The surface that this minibinder covered was mostly helical, with nonpolar side chains lying among charged and polar ones. It belonged to a death domain-containing protein from Mytilus.

Here is the target sequence: MSIPDDILDCIPSDEIVDRLAPLIGKIVFQLGIELGLSVEDLESIKEKWDRDLTAQNKEVLFTWRKDRTVKPTIRVLEQAFVNIGKGARCLKEVLKDVDPNTLKAVEIVTDRIRENKDRIIQDIQTSQILDHMMTNLVISVDDRRRIEQHAGQDDQNKALLDIVIKMREPAYSVFVDGLRLSDWNVPLYKVRLQKNYLKVITDIQHDSIVDHLITRDVVSVDDGKKIESGKTPQEKNRTLMDMLLRKNEQGFNEFLKALQKDSIYADLADQIEKTEVTSTDMATLYKCLK

And here is the starting binder: SKEKREKLKKELEEILDDESLSDFEKAEKLLKVMRKYFTAFADLDDLRELKKEAKKAIKKAAKSPEQKLPMAFMAKAQYGPGFANFLFN

In silico complex, binder last:
Amino acid sequence: MSIPDDILDCIPSDEIVDRLAPLIGKIVFQLGIELGLSVEDLESIKEKWDRDLTAQNKEVLFTWRKDRTVKPTIRVLEQAFVNIGKGARCLKEVLKDVDPNTLKAVEIVTDRIRENKDRIIQDIQTSQILDHMMTNLVISVDDRRRIEQHAGQDDQNKALLDIVIKMREPAYSVFVDGLRLSDWNVPLYKVRLQKNYLKVITDIQHDSIVDHLITRDVVSVDDGKKIESGKTPQEKNRTLMDMLLRKNEQGFNEFLKALQKDSIYADLADQIEKTEVTSTDMATLYKCLK
Amino acid sequence: SKEKREKLKKELEEILDDESLSDFEKAEKLLKVMRKYFTAFADLDDLRELKKEAKKAIKKAAKSPEQKLPMAFMAKAQYGPGFANFLFN
């Protein structure tokens, strides 16, 4: 059974890598070399994951996939297996149940992040990320100067992101770690609010919730007047919800507290707080917020 | 393993010492032996030793730095860019 071309042209997902890694076994270092990793890269991986072949193979595949000099497709991976004489049986087994539309969806999410740079860039503190990247020796002094030539933080963040897209490992991982250190959270709360939009506008009475939000300075007295100007309870709730989606995480947390004060809303508050957020949800939110 | 490393060295030396081979034939046979042991070795220490021995054999087989480039192209064409990088960089 040959692997379909529409799967072969896709980049392997985290799920595919996770399922493939335990099947590769001892050929981890030959595979890494076939995929373009240096002996030094392989030594670092071996030291990091000593005596754990599955973790070593996973790290080899992740390191290869992060290098976008050549598109890291399943076709490239299949050829590497064939070249080392193992054949692609384990790859075919992992891929037999894979939906190519799911793989394409993951690639679309990545492309949409690139298309929505401005929203991602808003939360990056340029100097903090640059200090972290300099300390880890992954950007040059010239790179930093080119970034810092820009007058505003938004333009500096655009320049930084453009350089990061071109970077190879370990620079990409250092950048991602820098984002985590700066407490950058793509707005999970907005996804949780939006997935529960219809239930919230249908089920709540706004008045005590709005009073709490005014008391906590989440909404202004003028915002409260806009909410009250609605002709129906649903219009009032819709205005409130639309305001919350434009606020911040502190506003979301105070909204949950307002719901939690009343036992009638305890189940709704719990449902919102525990709402699962997937990468597909994040991509959808970015499209809606454009 | 120790046994495979000794066989590697012996096979490379036999090719290097064979005066009946043209420069092209030596390069082709050396690369074939290096590939054979690349696929046979299992751990990183063996692969590091292969790289070390391969670099020695390539240096001896090349009469000039210019002759290393044809060997690198041959390795890339026959065995792919990853293996060529491993041997020559």
């Amino acid at each position: 059974m040959s692997i379909p071309d529409d799967i072969l042209d896709c980049i392997p997902s985290d799920e595919i890598v996770d399922r493939l890694a335990p099947l590769i076994g001892k050929i981890v270092f030959q595979l890494g070399i076939e995929l373009g990793l240096s002996v030094e890269d392989l030594e670092s991986i071996k030291e990091k994951w000593d005596r754990d072949l599955t973790a070593q193979n996973k790290e080899v595949l992740f390191t290869w996939r992060k290098d976008r000099t050549v598109k890291p497709t399943i076709r490239v991976l299949e050829q590497a297996f064939v070249n080392i004489g193992k054949g692609a049986r384990c790859l075919k087994e992992v891929l037999k149940d894979v939906d190519p539309n799911t793989l394409k969806a993951v690639e679309i999410v990545t492309d949409r992040i690139r298309e929505n740079k401005d929203r991602i860039i808003q939360d990056i503190q340029t100097s903090q990320i640059l200090d972290h990247m300099m300390t880890n020796l992954v950007i040059s002094v010239d790179d930093r100067r080119r970034i810092e030539q820009h007058a505003g933080q938004d333009d500096q963040n655009k320049a930084l992101l453009d350089i990061v897209i071109k970077m190879r490992e370990p620079a990409y991982s250092v950048f991602v770690d820098g984002l985590r250190l700066s407490d950058w959270n793509v707005p999970l709360y907005k996804v949780r609010l939006q997935k529960n939009y219809l239930k919230v506008i249908t089920d709540i009475q706004h008045d005590s919730i709005v009073d709490h939000l005014i008391t906590r300075d989440v909404v202004s007295v003028d915002d409260g007047k806009k909410i009250e100007s609605g002709k129906t309870p649903q219009e009032k709730n819709r205005t409130l919800m639309d305001m919350l989606l434009r606020k911040n995480e502190q506003g979301f947390n105070e909204f949950l507290k307002a719901l939690q004060k009343d036992s009638i809303y305890a189940d709704l508050a719990d449902q919102i707080e525990k709402t699962e957020v997937t990468s597909t949800d994040m991509a959808t939110l970015y499209k809606c917020l454009k | 393993s120790k046994e495979k490393r000794e066989k590697l060295k012996k096979e490379l030396e036999e090719i290097l010492d064979d005066e009946s081979l043209s420069d092209f034939e030596k390069a082709e046979k050396l690369l074939k032996v290096m590939r054979k042991y690349f696929t046979a070795f299992a751990d990183l220490d063996d692969l590091r030793e292969l790289k070390k021995e391969a670099k020695k054999a390539i240096k001896k087989a090349a009469k000039s730095p210019e002759q290393k480039l044809p060997m690198a192209f041959m390795a890339k064409a026959q065995y792919g860019p990853g293996f060529a990088n491993f041997l020559f960089n």

Every structure and outcome we will look at was predicted computationally, and none was tested at the bench. Each candidate was made by substitution in the best binder so far, the parent sequence, and compared with it.

## Candidate 1: R35M and D43E

We began with two substitutions. Binder Arg35, in helix 2, formed a salt bridge with target Glu34 and a hydrogen bond to the backbone of target Asn83, while binder Asp43, in a loop, grazed target Phe29. For this pair, the direction of predicted binding was steeply downward. No reliable pose emerged. Losing arginine's polar bonds was a plausible cause, though D43E may have contributed.

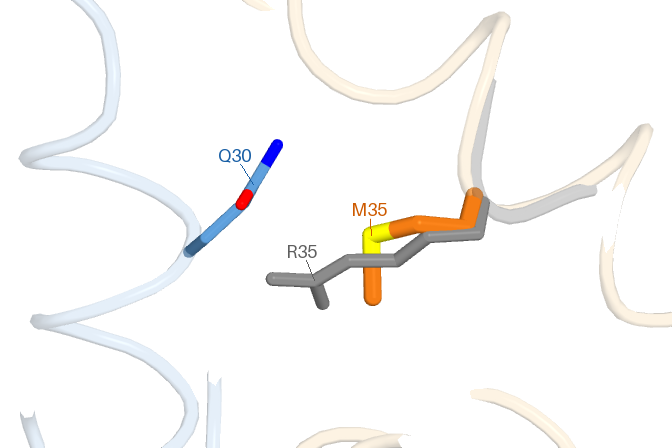
R35M near target Gln30, with the old side chain gray, the new one orange and target residues blue. These views use one predicted model apiece and draw its polar contacts as dashes; the discussion ignores those that don't recur across predictions.

## Candidate 2: G82Y

Binder Gly82, in helix 5, brushed target Ile33 and Glu34. Predicted affinity for the G82Y variant went down. The binder's placement became uncertain, perhaps because the ring found too little room.

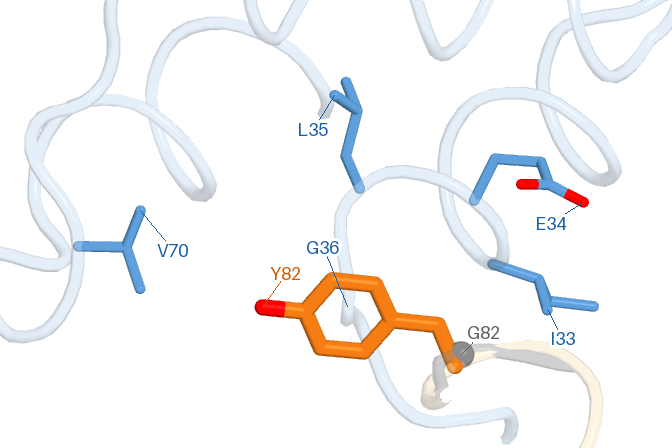
G82Y with target Ile33, Glu34, Leu35, Gly36 and Val70.

## Candidate 3: F38H

In helix 2, binder Phe38 rested against target Gln30 and Ile33, its backbone hydrogen-bonded to that glutamine. Here's what F38H did: it sharply lowered predicted affinity. There was no trustworthy pose, but histidine was probably too polar to replace a phenyl ring against isoleucine.

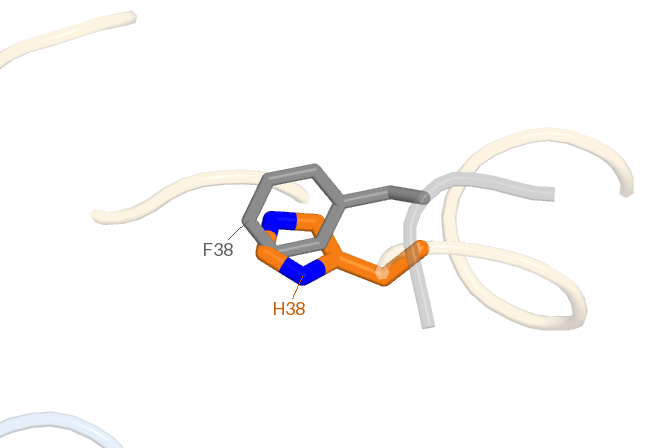
A close view of F38H.

## Candidate 4: A40E

Binder Ala40, also in helix 2, had no lasting target contact. With A40E in place, modelled binding was about the same as for the parent sequence, which we kept. Glutamate found no partner either, and the contacts lost at binder Thr39 and Leu47 apparently mattered little.

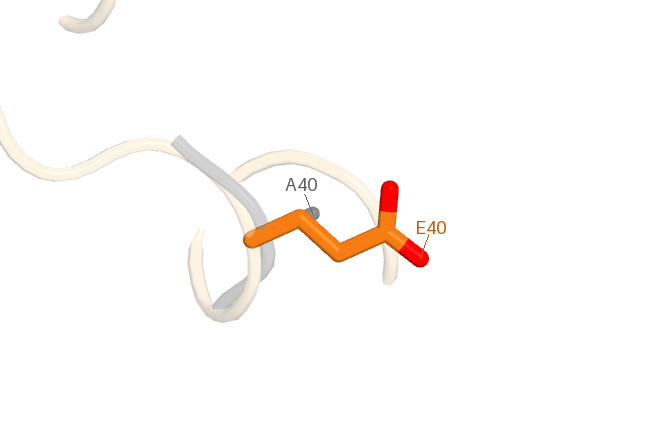
A40E, with no target residue near enough to draw.

## Candidate 5: R35D

This time binder Arg35, the partner of target Glu34 and Asn83, changed alone. The predicted binding outlook for R35D was negative. The pose was unreliable, but a short acid would presumably repel that glutamate, and its side chain could not donate the hydrogen bond.

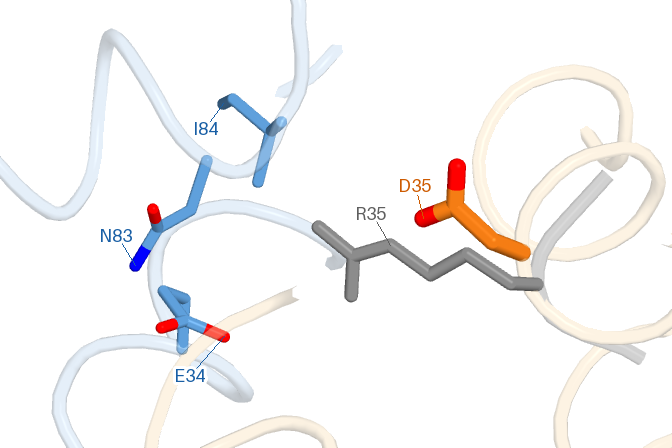
R35D with target Glu34, Asn83 and Ile84.

## Candidate 6: K76Q

Over in helix 4, binder Lys76 had no steady hold on the target. Introduced into the parent sequence, K76Q tightened predicted binding. Glutamine hydrogen-bonded to target Asp281 and Thr284, probably helped by an amide that can both donate and accept. Elsewhere, binder Asp23 engaged target Ile201, Gln234 and Arg238, while binder Thr39 and Leu47 lost contacts. We carried K76Q forward.

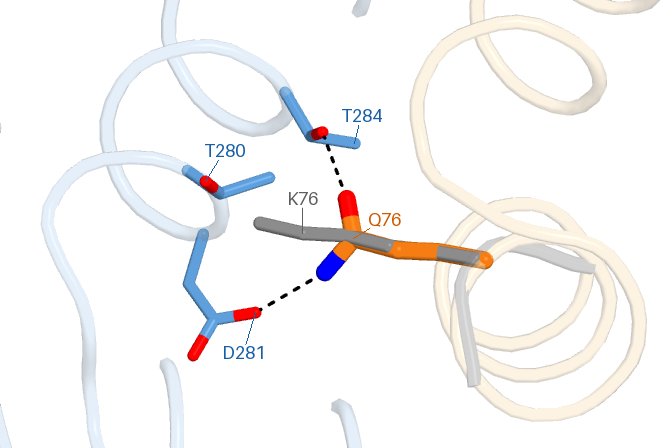
K76Q with target Thr280, Asp281 and Thr284.

## Candidate 7: R35K and P70E

Binder Arg35 held target Glu34 and Asn83, while binder Pro70, in helix 4, nestled against target Gln194, Tyr197 and Leu198. In summary, these substitutions sent predicted binding far downward. Lysine kept both of arginine's bonds, but glutamate made no stable contact, the pose shifted, and binder Asp23 lost its partners. That suggested a poorly tolerated charge at a largely nonpolar patch, although neither substitution was tried alone.

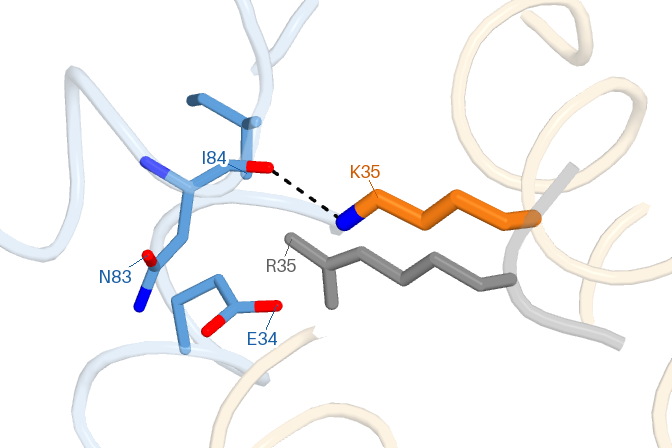
R35K with target Glu34, Asn83 and Ile84.

## Candidate 8: Q76R

Binder Gln76 hydrogen-bonded to target Asp281 and Thr284. Predicted affinity for the Q76R variant fell steeply. Arginine made a salt bridge with the aspartate but gave up the threonine, and binder Asp23, Phe24 and Phe73 lost contacts. Since lysine also fared worse than glutamine, fit seemed to matter more here than complementary charge.

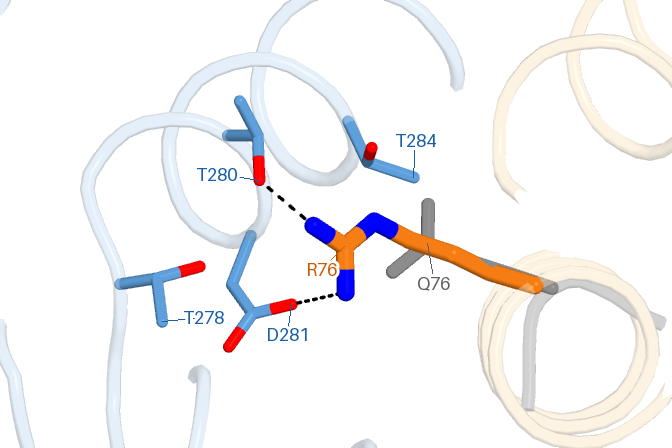
Q76R with target Thr278, Thr280, Asp281 and Thr284.

## Candidate 9: L69F and Q78K

Within helix 4, binder Leu69 lay against target Gln194 and Leu285, while binder Gln78 had no regular target partner. What did the pair do? It lowered predicted affinity. Neither new residue held a contact, and binder Asp23 and Phe24 lost some. Phenylalanine may have been too bulky for leucine's place, though the added lysine could also have mattered.

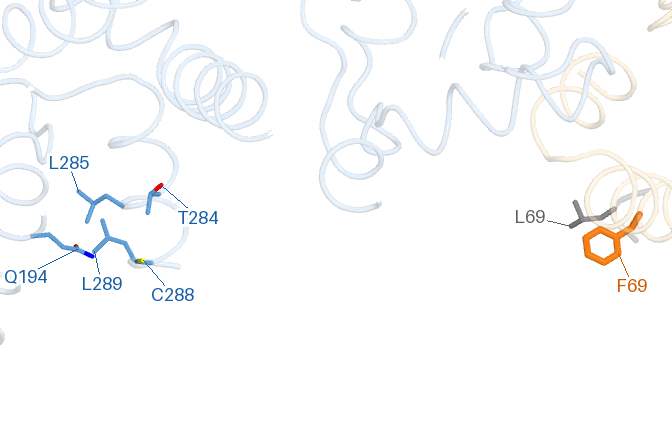
L69F with target Gln194, Thr284, Leu285, Cys288 and Leu289.

## Candidate 10: K51Y

Binder Lys51, in helix 3, only just reached target Val39. With K51Y in place, computed binding was weaker than for the parent sequence. Yet tyrosine settled against that valine, and binder Glu66, Asn85 and Asn89 gained contacts. Binder Thr39 did lose its backbone hydrogen bond to target Gln30, but the contacts offered no clear explanation.

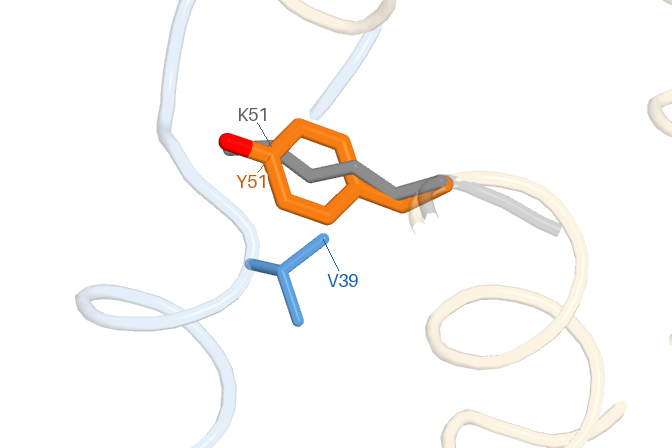
K51Y beside target Val39.

## Candidate 11: A42D and P70Y

Binder Ala42, in a loop, skimmed target Lys26, Phe29 and Gln30, and binder Pro70 met target Gln194, Tyr197 and Leu198. The computed binding outlook for the pair was unfavorable. Aspartate touched as lightly as alanine had, tyrosine kept only target Tyr197, and binder Asp23 and Phe24 lost contacts. Compact proline may have fitted better, but the two effects could not be separated.

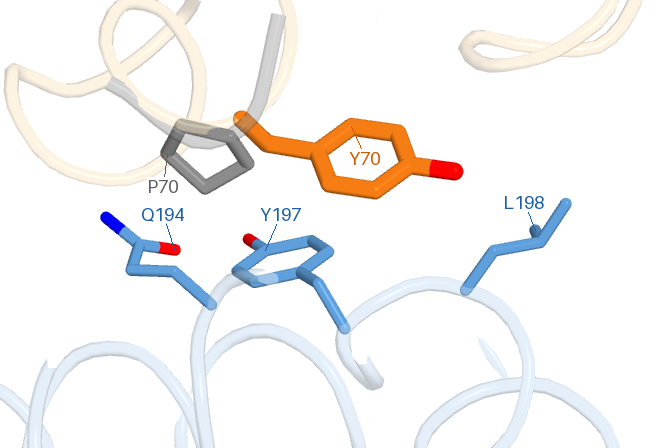
P70Y with target Gln194, Tyr197 and Leu198.

## Candidate 12: L47Q

In helix 3, binder Leu47 leaned on target Phe29. Built into the parent sequence, L47Q greatly loosened predicted binding. Glutamine lay against target Ile33 instead. A polar amide in this greasy patch probably gave up water without gaining hydrogen bonds in return.

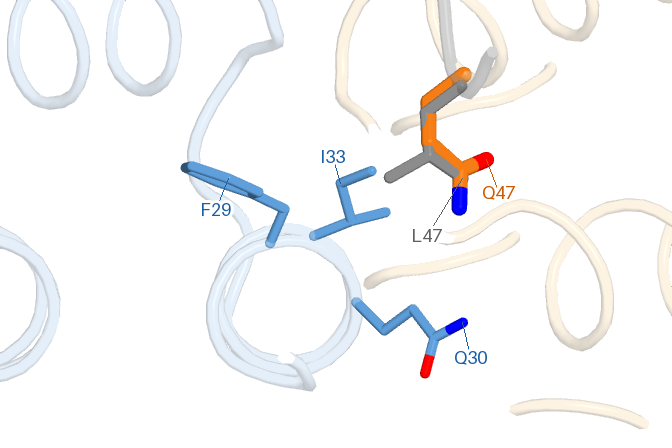
L47Q with target Phe29, Gln30 and Ile33.

## Candidate 13: R35K and Q76Y

Binder Arg35 bonded to target Glu34 and Asn83, and binder Gln76 to target Asp281 and Thr284. With both replaced, the direction of predicted binding was sharply downward. The binder could not be placed with confidence. Because lysine had earlier preserved arginine's bonds, the bulky tyrosine was a reasonable suspect, but both candidates containing R35K fared badly.

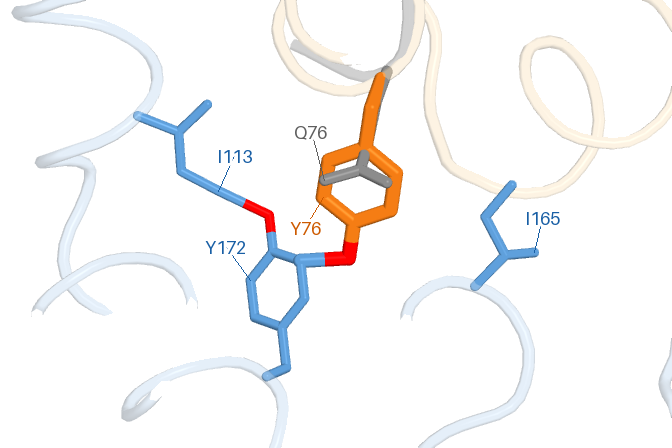
Q76Y with target Ile113, Ile165 and Tyr172, the old binder overlaid on the new pose.

## Candidate 14: R48I

Binder Arg48, in helix 3, formed a salt bridge with target Glu43. Predicted affinity for the R48I variant went up. Isoleucine fitted against target Val39 and Glu43, and covering their nonpolar carbons may have been worth more than an ion pair competing with water. R48I joined the parent sequence.

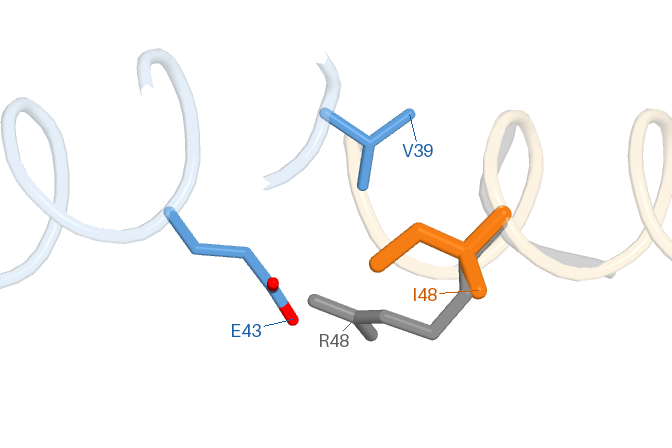
R48I with target Val39 and Glu43.

## Candidate 15: A40N

Binder Ala40 still lacked a steady target partner. Here's what A40N did: it left predicted affinity about unchanged. Binder Phe38 gained contact with target Glu34, but asparagine itself stayed unengaged, suggesting again that this position contributed little. We kept alanine.

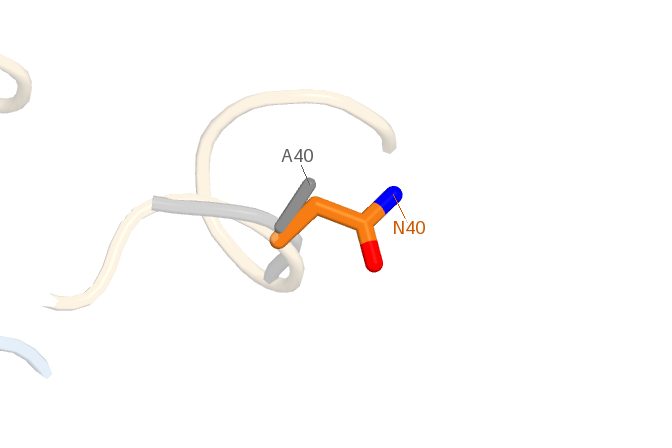
A close view of A40N.

## Candidate 16: A42T and N85W

Binder Ala42 lightly touched target Lys26, Phe29 and Gln30, while binder Asn85, in helix 5, grazed target Gly36 and Lys287. With both substitutions in place, modelled binding was stronger than for the parent sequence. Threonine's contacts stayed faint, whereas tryptophan spread across target Gly36, Ala283, Thr284 and Lys287 and hydrogen-bonded to Thr284. Binder Asp23 and Lys68 also gained contacts. The broad indole ring plausibly filled unused space, although its effect was never isolated. Both substitutions were carried forward.

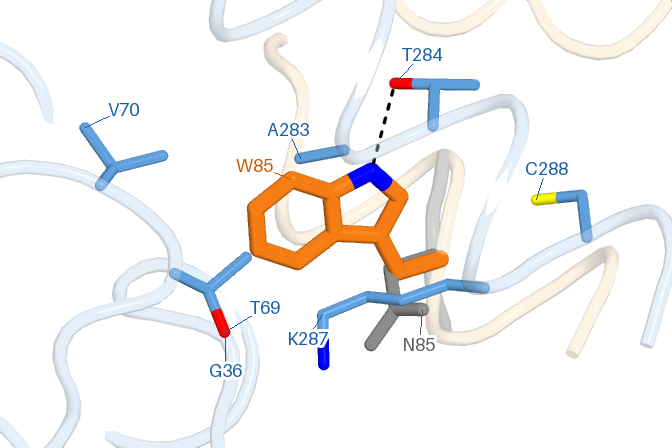
N85W with target residues including Gly36, Ala283, Thr284 and Lys287.

## Candidate 17: A72F

Binder Ala72, in helix 4, brushed target Thr284 and Cys288. For A72F, the predicted binding outlook was negative. The ring pressed against that threonine, and binder Gln67 and Gln76 gained contacts, but binder Asp23, Ser64 and Glu66 lost others. The extra bulk may have disturbed the neighboring fit.

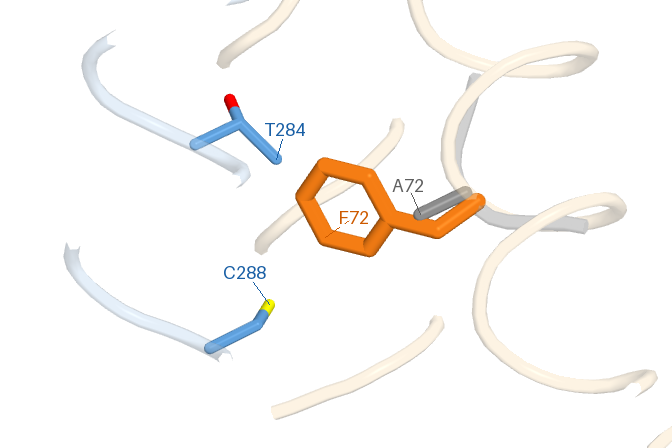
A72F with target Thr284 and Cys288.

## What the predictions favored

The best design was candidate 16, carrying A42T, R48I, K76Q and N85W. Its predicted binding was far better than that of the starting binder, and its interface was modelled with confidence.

Here is its sequence: SKEKREKLKKELEEILDDESLSDFEKAEKLLKVMRKYFTAFTDLDDLIELKKEAKKAIKKAAKSPEQKLPMAFMAQAQYGPGFAWFLFN

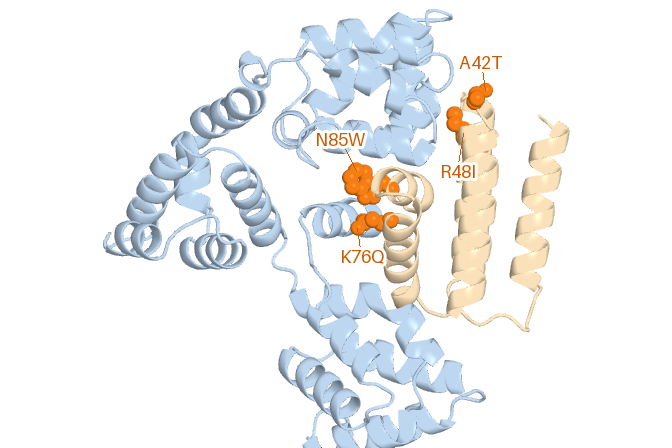
The final complex, with the target pale blue, the binder pale orange and the side chains changed by A42T, R48I, K76Q and N85W as orange spheres.

So what did this target want? Around target Phe29, Ile33 and Val39, the predictions favored nonpolar side chains, supplied by binder Phe38, Leu44, Leu47, Ile48 and Phe86, with binder Arg35 pairing with target Glu34 alongside. Around target Gln194, Leu198 and Leu285, the best design relied on binder Leu69, Pro70 and Phe73, while binder Asp23 reached target Gln234 and Arg238. Several of these were never varied, so their roles rested on modelled contacts alone. Near target Thr284, the predictions favored a neutral amide at binder position 76 and, in the company of A42T, a broad aromatic ring at 85.

On the binder, they argued against polar replacements at 38 and 47, an acid at 35, long basic side chains at 76, and aromatic rings at 51, 72 and 82. Less certainly, they also argued against disturbing 69 and 70. Above all, they favored side chains that suited their own patch while leaving most of the surrounding interface intact.